User: How does an antibody grip a surface where nonpolar patches, which favor burial, lie among acidic and polar groups that need water or a hydrogen-bonding partner? My target is the sulfurtransferase complex subunit TusB from Gammaproteobacteria.

Target: MVLHHLYGQQQLADCLALVGANDTLLIMDAGLLEVAGDALSALPCAVMLLNDTEFYGTDHSGPPVIDTSGWLELVCQHPHSMSWT

Starting antibody Fv: VH: QVQLQQSGAELVKPGASVKLSCKASGYGSLLYWLYWVKQRPGQGLEWIGEIFPLLDITNFNEKFKSKATLTVDKSSSTAYMQLSSLTSEDSAVYYCTRKGDSNYWGQGTLVTVSA VL: DIQMTQSPASLSVSVGETVTITCRASENIGILLAWYQQKQGKSPQLLVYAASNLADGVPSRFSGSGSGTQYSLKINSLQSEDFGSYYCQHYSWSPWTFGGGTKLEIK

Predicted structure:
Amino acid sequence: MVLHHLYGQQQLADCLALVGANDTLLIMDAGLLEVAGDALSALPCAVMLLNDTEFYGTDHSGPPVIDTSGWLELVCQHPHSMSWT
Amino acid sequence: QVQLQQSGAELVKPGASVKLSCKASGYGSLLYWLYWVKQRPGQGLEWIGEIFPLLDITNFNEKFKSKATLTVDKSSSTAYMQLSSLTSEDSAVYYCTRKGDSNYWGQGTLVTVSA
Amino acid sequence: DIQMTQSPASLSVSVGETVTITCRASENIGILLAWYQQKQGKSPQLLVYAASNLADGVPSRFSGSGSGTQYSLKINSLQSEDFGSYYCQHYSWSPWTFGGGTKLEIK
């Protein structure tokens, strides 16, 4: 069980190929939803967006949004982490 | 492997509430979205809502927002769905299921609302 | 919410025939569509995910196709064990919805 941190789109194809159904993917930048949202929503695992601000744009179809507290809980519950840029 | 075990059949009166359980087993059971689905006799499937147990995040079908409450006991990996103000329309089999590496469905809980 | 319109509602066919069940989404869901089979008295079972990928253990006589708003489940050379109900479901961002179902009856 791996917690994947997706920061950018350069490694997106590699990330999508490696992520398994028992993993969790955390989107670190809301802009990635505009370029990769459909592919990310197709993943078999839980997908969430980290947003540190109280305001996350306008109403949207997208993943659940978590704050830093939720991120820490995810880190504590996953034995392994990966980062993708 | 992960198994979803649901509570037994319920016979309840109109206007009452009922609380159904779905116990997940297996490592990392808090890290999957758990979905609740309704199926009335001879009818199709309706998605009620979902919960992410680790973070207590819920989303609901608008039709069920005032009918269903989703909670979780993290220590026992047991999710609960409470159905309130029961009517005959609530008589159905209720399934829990999860998204993950396999297609796991609980065995279903029959709720019968009868005067 | 995304509406899923499934047809036909029921279908009566003979063993060995080919059947096609269709599903239409009210808005673009890409390939984010699943098909489930439910046999009498049992929980639903996944047949197809991502519009066209067969779930593990599903016979190759099943195939899914489509993208955008139009999807099909095809069963070639129908077997007697294929009777039951079939449901499409979108799984884009929540909320999720199911099609109304197709009851497949074997003559």

Advisor: It needs side chains that fit those patches without stranding the polar groups. All structures and binding effects here are computed, not measured. Numbering is sequential along each chain, and antibody residues are marked heavy or light. Each round is compared with the template, the best design so far.

User: What does heavy L31->Y do?

Advisor: It is predicted to impair binding. In CDR-H1, heavy L31 rests against target M1 and H78. The variant has no reliable pose, so crowding by the larger ring is only a possibility.

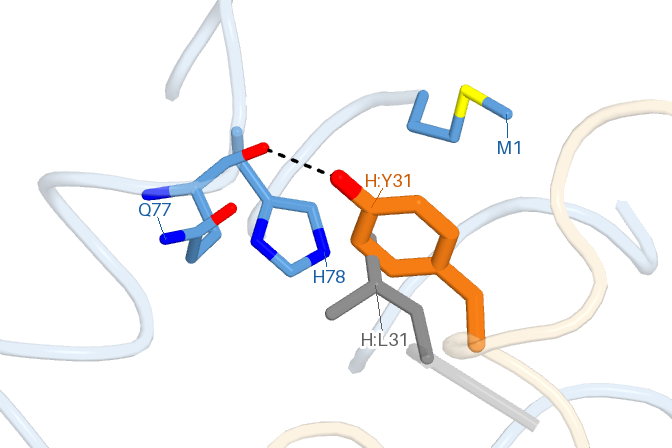
Heavy L31->Y near target M1, Q77 and H78, with the old side chain gray, the new one orange and target residues blue. Here and below, any dashes link polar atoms that lie close in one sampled model; the text goes by what most predictions agree on, which may be fewer bonds.

User: And heavy Y27->F + G100->S?

Advisor: This pair ranks far lower. Heavy Y27 contacts target M1, while heavy G100 in CDR-H3 only grazes target A21 and P44. One substitution removes a hydroxyl and the other restricts the backbone, but the pose is too uncertain to say which matters.

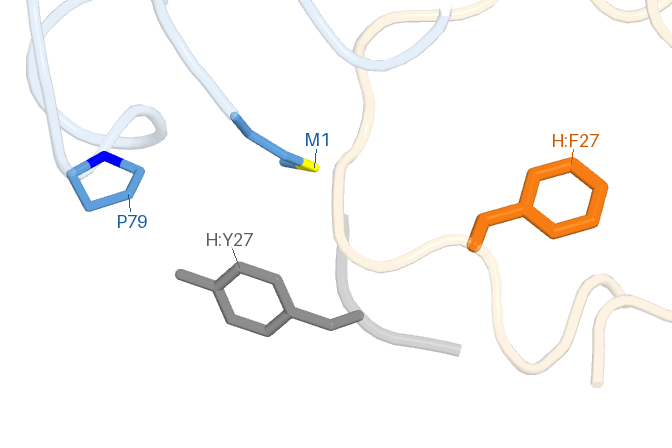
Heavy Y27->F, overlaid on the template's pose, near target M1 and P79.

User: What about heavy F52->I + D101->L?

Advisor: The calculation strongly disfavors it. Heavy F52 in CDR-H2 covers target A46, M48 and L74, and heavy D101 hydrogen-bonds to target N22. The new placement is unresolved, though losing both a broad ring and a polar partner could explain the result.

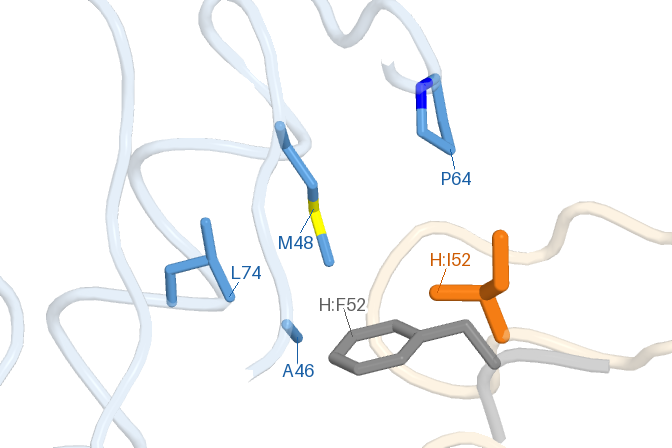
Heavy F52->I, overlaid on the template's pose, near target A46, M48, P64 and L74.

User: How does heavy G100->S + D101->G fare?

Advisor: It is expected to reduce affinity. Glycine lacks the carboxylate that heavy D101 offers target N22. With no dependable pose, the effect of serine near target A21 and P44 is unclear.

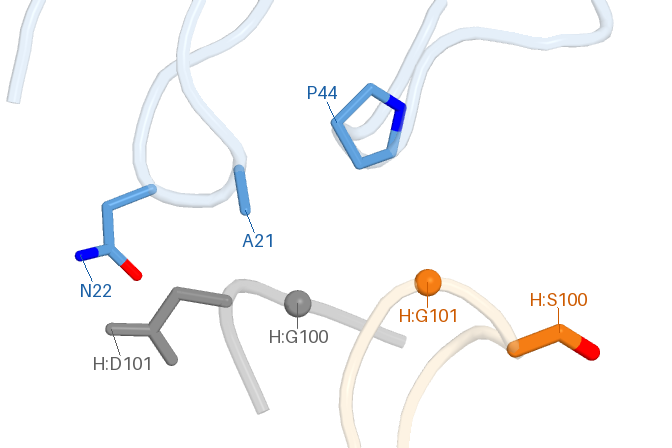
Heavy G100->S + D101->G, overlaid on the template's pose, near target A21, N22 and P44.

User: Next is heavy Y32->F + W33->A.

Advisor: Predicted binding diminishes sharply. Heavy Y32 touches and hydrogen-bonds to target N22, while heavy W33 lies against target A46 and P64. Removing a hydroxyl and an entire indole could hurt at either spot, and no convincing pose emerges.

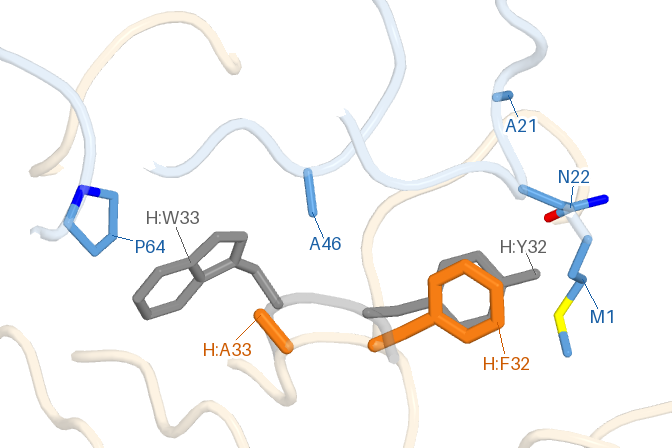
Heavy Y32->F + W33->A near target M1, A21, N22, A46 and P64.

User: What happens with heavy F52->L + light W93->N?

Advisor: The variant ranks much lower. Light W93 in CDR-L3 spans target L40, S41, V47 and S61 through P63, a surface that small, polar asparagine probably cannot cover. Heavy F52 also loses its ring and the pose is uncertain, so the blame cannot be divided.

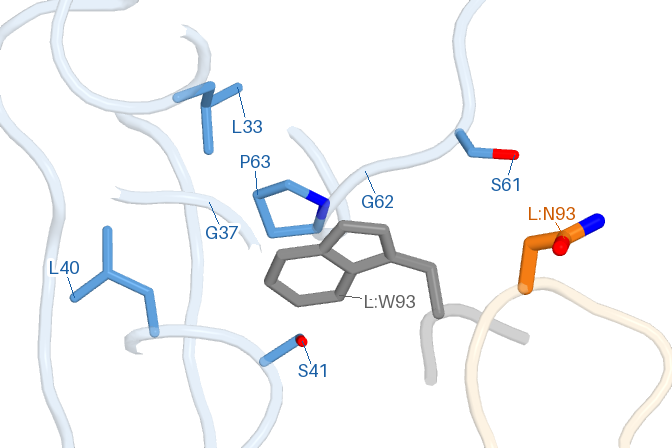
Light W93->N, overlaid on the template's pose, near target L40, S41, S61, G62 and P63.

User: And heavy D101->G alone?

Advisor: It is disfavored by the calculation, so this substitution needs no accompanying serine to do harm. Losing the hydrogen bond to target N22 or loosening the loop are plausible causes, although no trustworthy pose supports either.

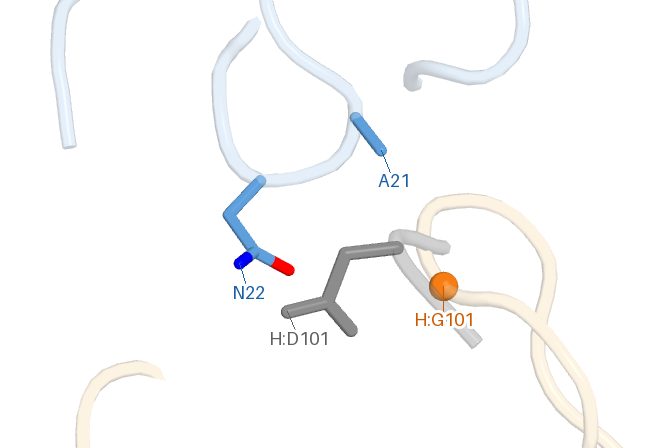
Heavy D101->G near target A21 and N22.

User: What about heavy L55->F + D56->G?

Advisor: This is expected to enhance affinity greatly, and it becomes the template. In CDR-H2, heavy L55 contacts target M48, G70 and E73. Phenylalanine keeps those and also reaches I66 and L74, apparently filling the nonpolar patch more completely. Heavy 56 makes no lasting contact before or after, but glycine might help the loop adjust, so neither substitution earns sole credit.

Elsewhere, heavy R98 gains a hydrogen bond to target N22 and light I31 meets target A42. Heavy F52 and L54 leave target L74, and light W93 leaves target S41.

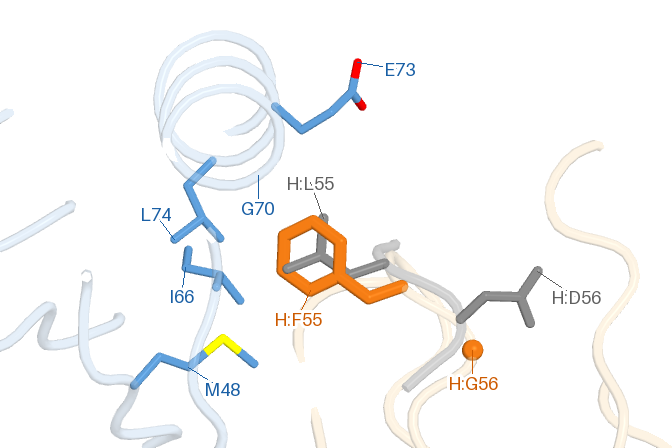
Heavy L55->F + D56->G near target M48, I66, G70, E73 and L74.

User: How about heavy W33->Y + light I31->F?

Advisor: It ranks lower than the new template. The smaller tyrosine keeps target A46 but misses P64, and light F31 in CDR-L1 loses isoleucine's contact with target A42. The bond from heavy R98 to target N22 also disappears. Both rings seem to fit less well than what they replace.

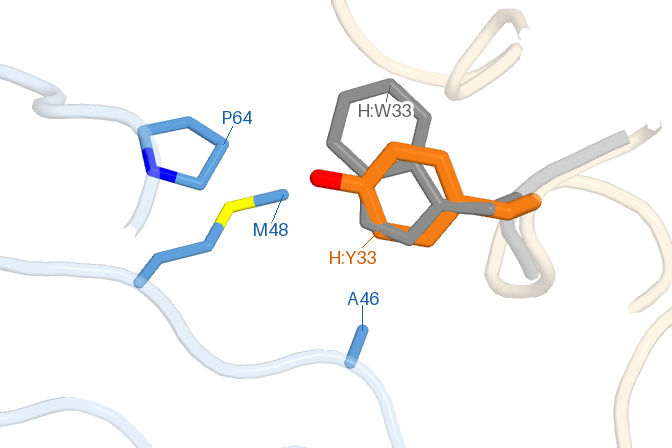
Heavy W33->Y near target A46, M48 and P64.

User: And heavy Y27->D + light S92->V?

Advisor: Binding is predicted to weaken. Aspartate, a poor match for methionine, loses target M1, while light 92 stays out of steady contact. Light W93 gains contact with target L40, S41 and G62, but heavy R98 releases target N22 and light I31 releases target A42.

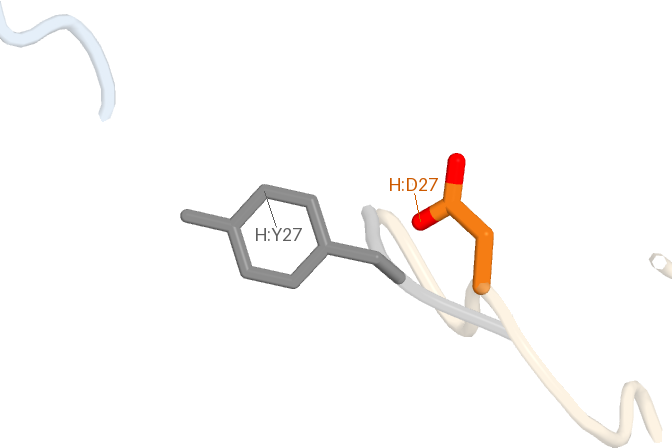
Heavy Y27->D, with the template overlaid on the new pose and no target residue near enough to draw.

User: What does heavy Y27->I do?

Advisor: Predicted affinity is essentially unchanged, and the template stays. Isoleucine retains the contact with target M1, suggesting that nonpolar bulk can serve here without a ring or hydroxyl.

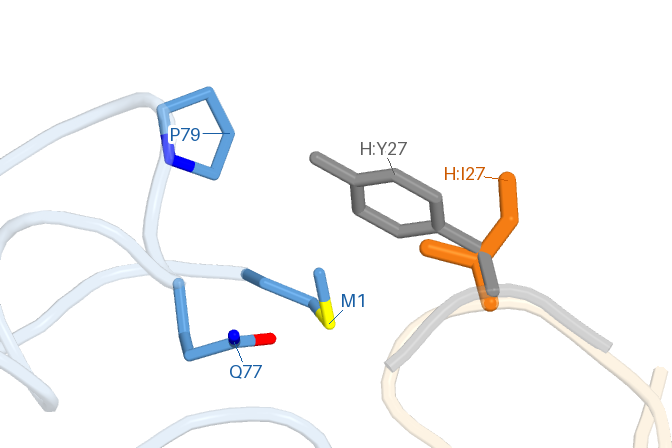
Heavy Y27->I near target M1, Q77 and P79.

User: And heavy L31->F?

Advisor: It is predicted to impair binding severely. In this template, heavy L31 nestles against target M1, Q77 and H78. Like tyrosine earlier, phenylalanine yields no reliable pose, which suggests the space suits leucine better than an aromatic ring.

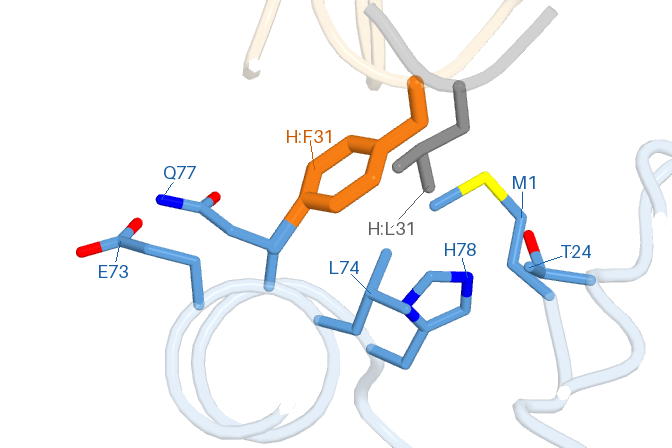
Heavy L31->F near target M1, Q77 and H78.

User: What about heavy L54->E + R98->M?

Advisor: The pair is heavily disfavored. Heavy L54 leans on target E73 and Q77, so glutamate could bring like charges together. Methionine cannot reproduce the hydrogen bond from heavy R98 to target N22. Both explanations are tentative, as the pose is unresolved.

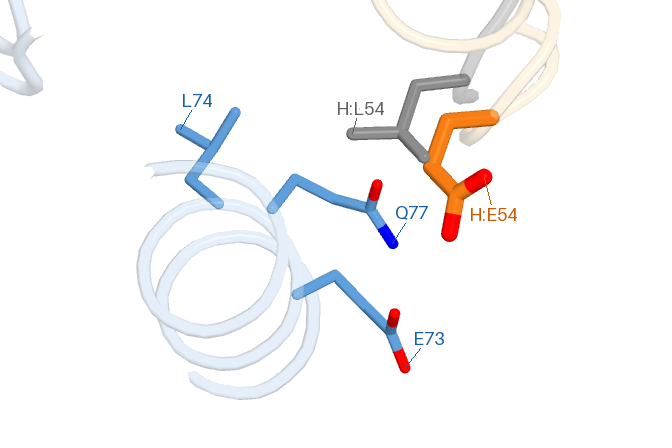
Heavy L54->E near target E73, L74 and Q77.

User: How does light S92->D fare?

Advisor: It is predicted to improve binding and is carried forward. Serine has no persistent contact, whereas aspartate hydrogen-bonds to target S41. Neighboring light W93 gains contact with target L40, S41 and V47, so the new bond may help seat CDR-L3. The gain comes despite heavy R98 losing its bond to target N22.

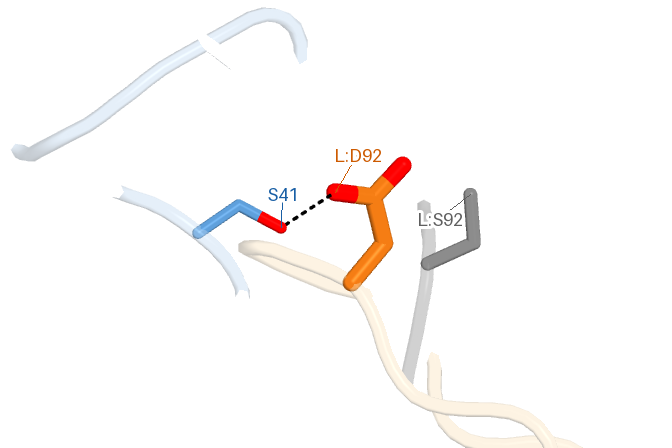
Light S92->D near target S41.

User: And heavy Y32->F + P53->L?

Advisor: Expected affinity falls steeply. Without the hydroxyl, heavy 32 loses its hydrogen bond to target N22 and its packing there. Heavy 53 has no steady contact either way, but replacing proline may reshape CDR-H2, so the hydroxyl's share is unknown.

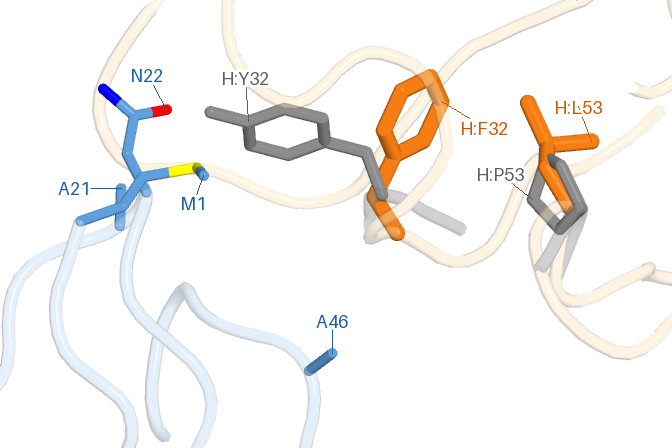
Heavy Y32->F + P53->L near target M1, A21, N22 and A46.

User: What about light D92->W?

Advisor: It ranks far lower. Tryptophan trades the hydrogen bond to target S41 for contact with target D38. A bulky, mostly nonpolar ring against a carboxylate is probably a poor exchange.

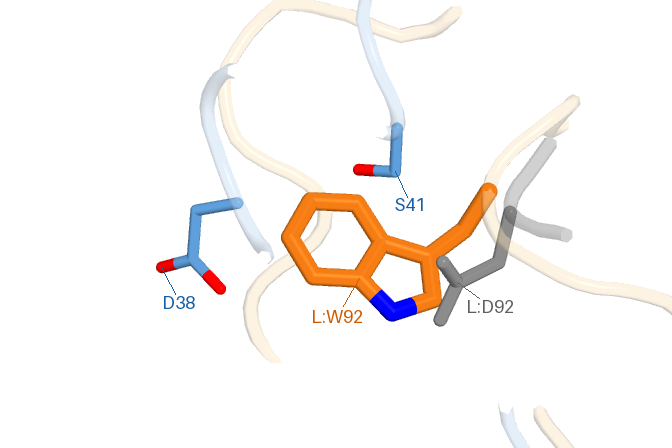
Light D92->W near target D38 and S41.

User: And heavy W33->G?

Advisor: This is predicted to diminish binding greatly. Glycine leaves target A46 and P64 without the indole. Heavy F52 shifts from target A46 and M48 to P64, heavy I57 meets target G57, and heavy Y32 switches its hydrogen bond to the backbone of target N22. The tryptophan seems to hold its neighbors in place as well as covering the target.

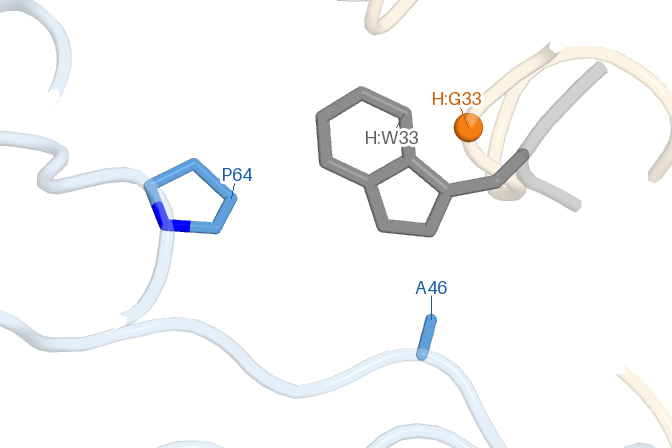
Heavy W33->G near target A46 and P64.

User: What does light G30->S + P95->S do?

Advisor: It is predicted to boost binding and becomes the template. In CDR-L1, glycine makes no lasting contact, but light S30 touches target D38 and hydrogen-bonds to it, a natural pairing of hydroxyl and carboxylate. Light 95 remains out of contact, though replacing proline could relax CDR-L3, so the credit stays with the pair.

Heavy R98 regains its bond to target N22, and heavy K99 meets target C45 and bonds to its backbone. Light D92 loses its bond to target S41.

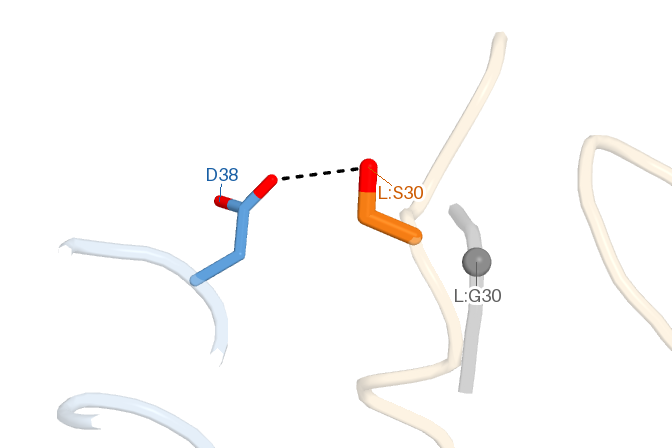
Light G30->S near target D38.

User: Which design is best overall?

Advisor: The current template, which carries heavy L55->F + D56->G and light G30->S + S92->D + P95->S. It ranks far higher than the start and has a confidently predicted interface.

Its sequence is: VH: QVQLQQSGAELVKPGASVKLSCKASGYGSLLYWLYWVKQRPGQGLEWIGEIFPLFGITNFNEKFKSKATLTVDKSSSTAYMQLSSLTSEDSAVYYCTRKGDSNYWGQGTLVTVSA VL: DIQMTQSPASLSVSVGETVTITCRASENISILLAWYQQKQGKSPQLLVYAASNLADGVPSRFSGSGSGTQYSLKINSLQSEDFGSYYCQHYDWSSWTFGGGTKLEIK

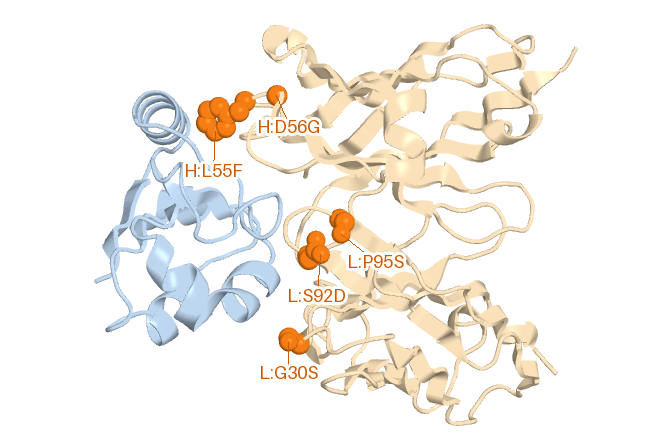
The whole final complex, with the target pale blue, the antibody pale orange and side chains that differ from the start as orange spheres.

User: So what does this target want from a binder?

Advisor: The predictions favor an aromatic core: heavy F55 over target M48, I66 and L74, heavy F52 on A46 and M48, heavy W33 on A46 and P64, and light W93 between L40 and P63. Near target M1, they favor leucine at heavy 31 and accept tyrosine or isoleucine at heavy 27.

Around that core, they favor polar partners: light S30 for target D38, heavy R98 for target N22, and heavy K99 for the backbone of target L43 and C45. Aspartate is preferred at heavy 101 and light 92, although neither keeps its earlier hydrogen bond in the final model.

They argue against shrinking heavy W33 and against aromatic rings at heavy 31 or light 92. Less certainly, since these substitutions come only in pairs, they discourage shrinking heavy F52 or light W93, removing the hydroxyl of heavy Y32, and placing an acid at heavy 54 beside target E73.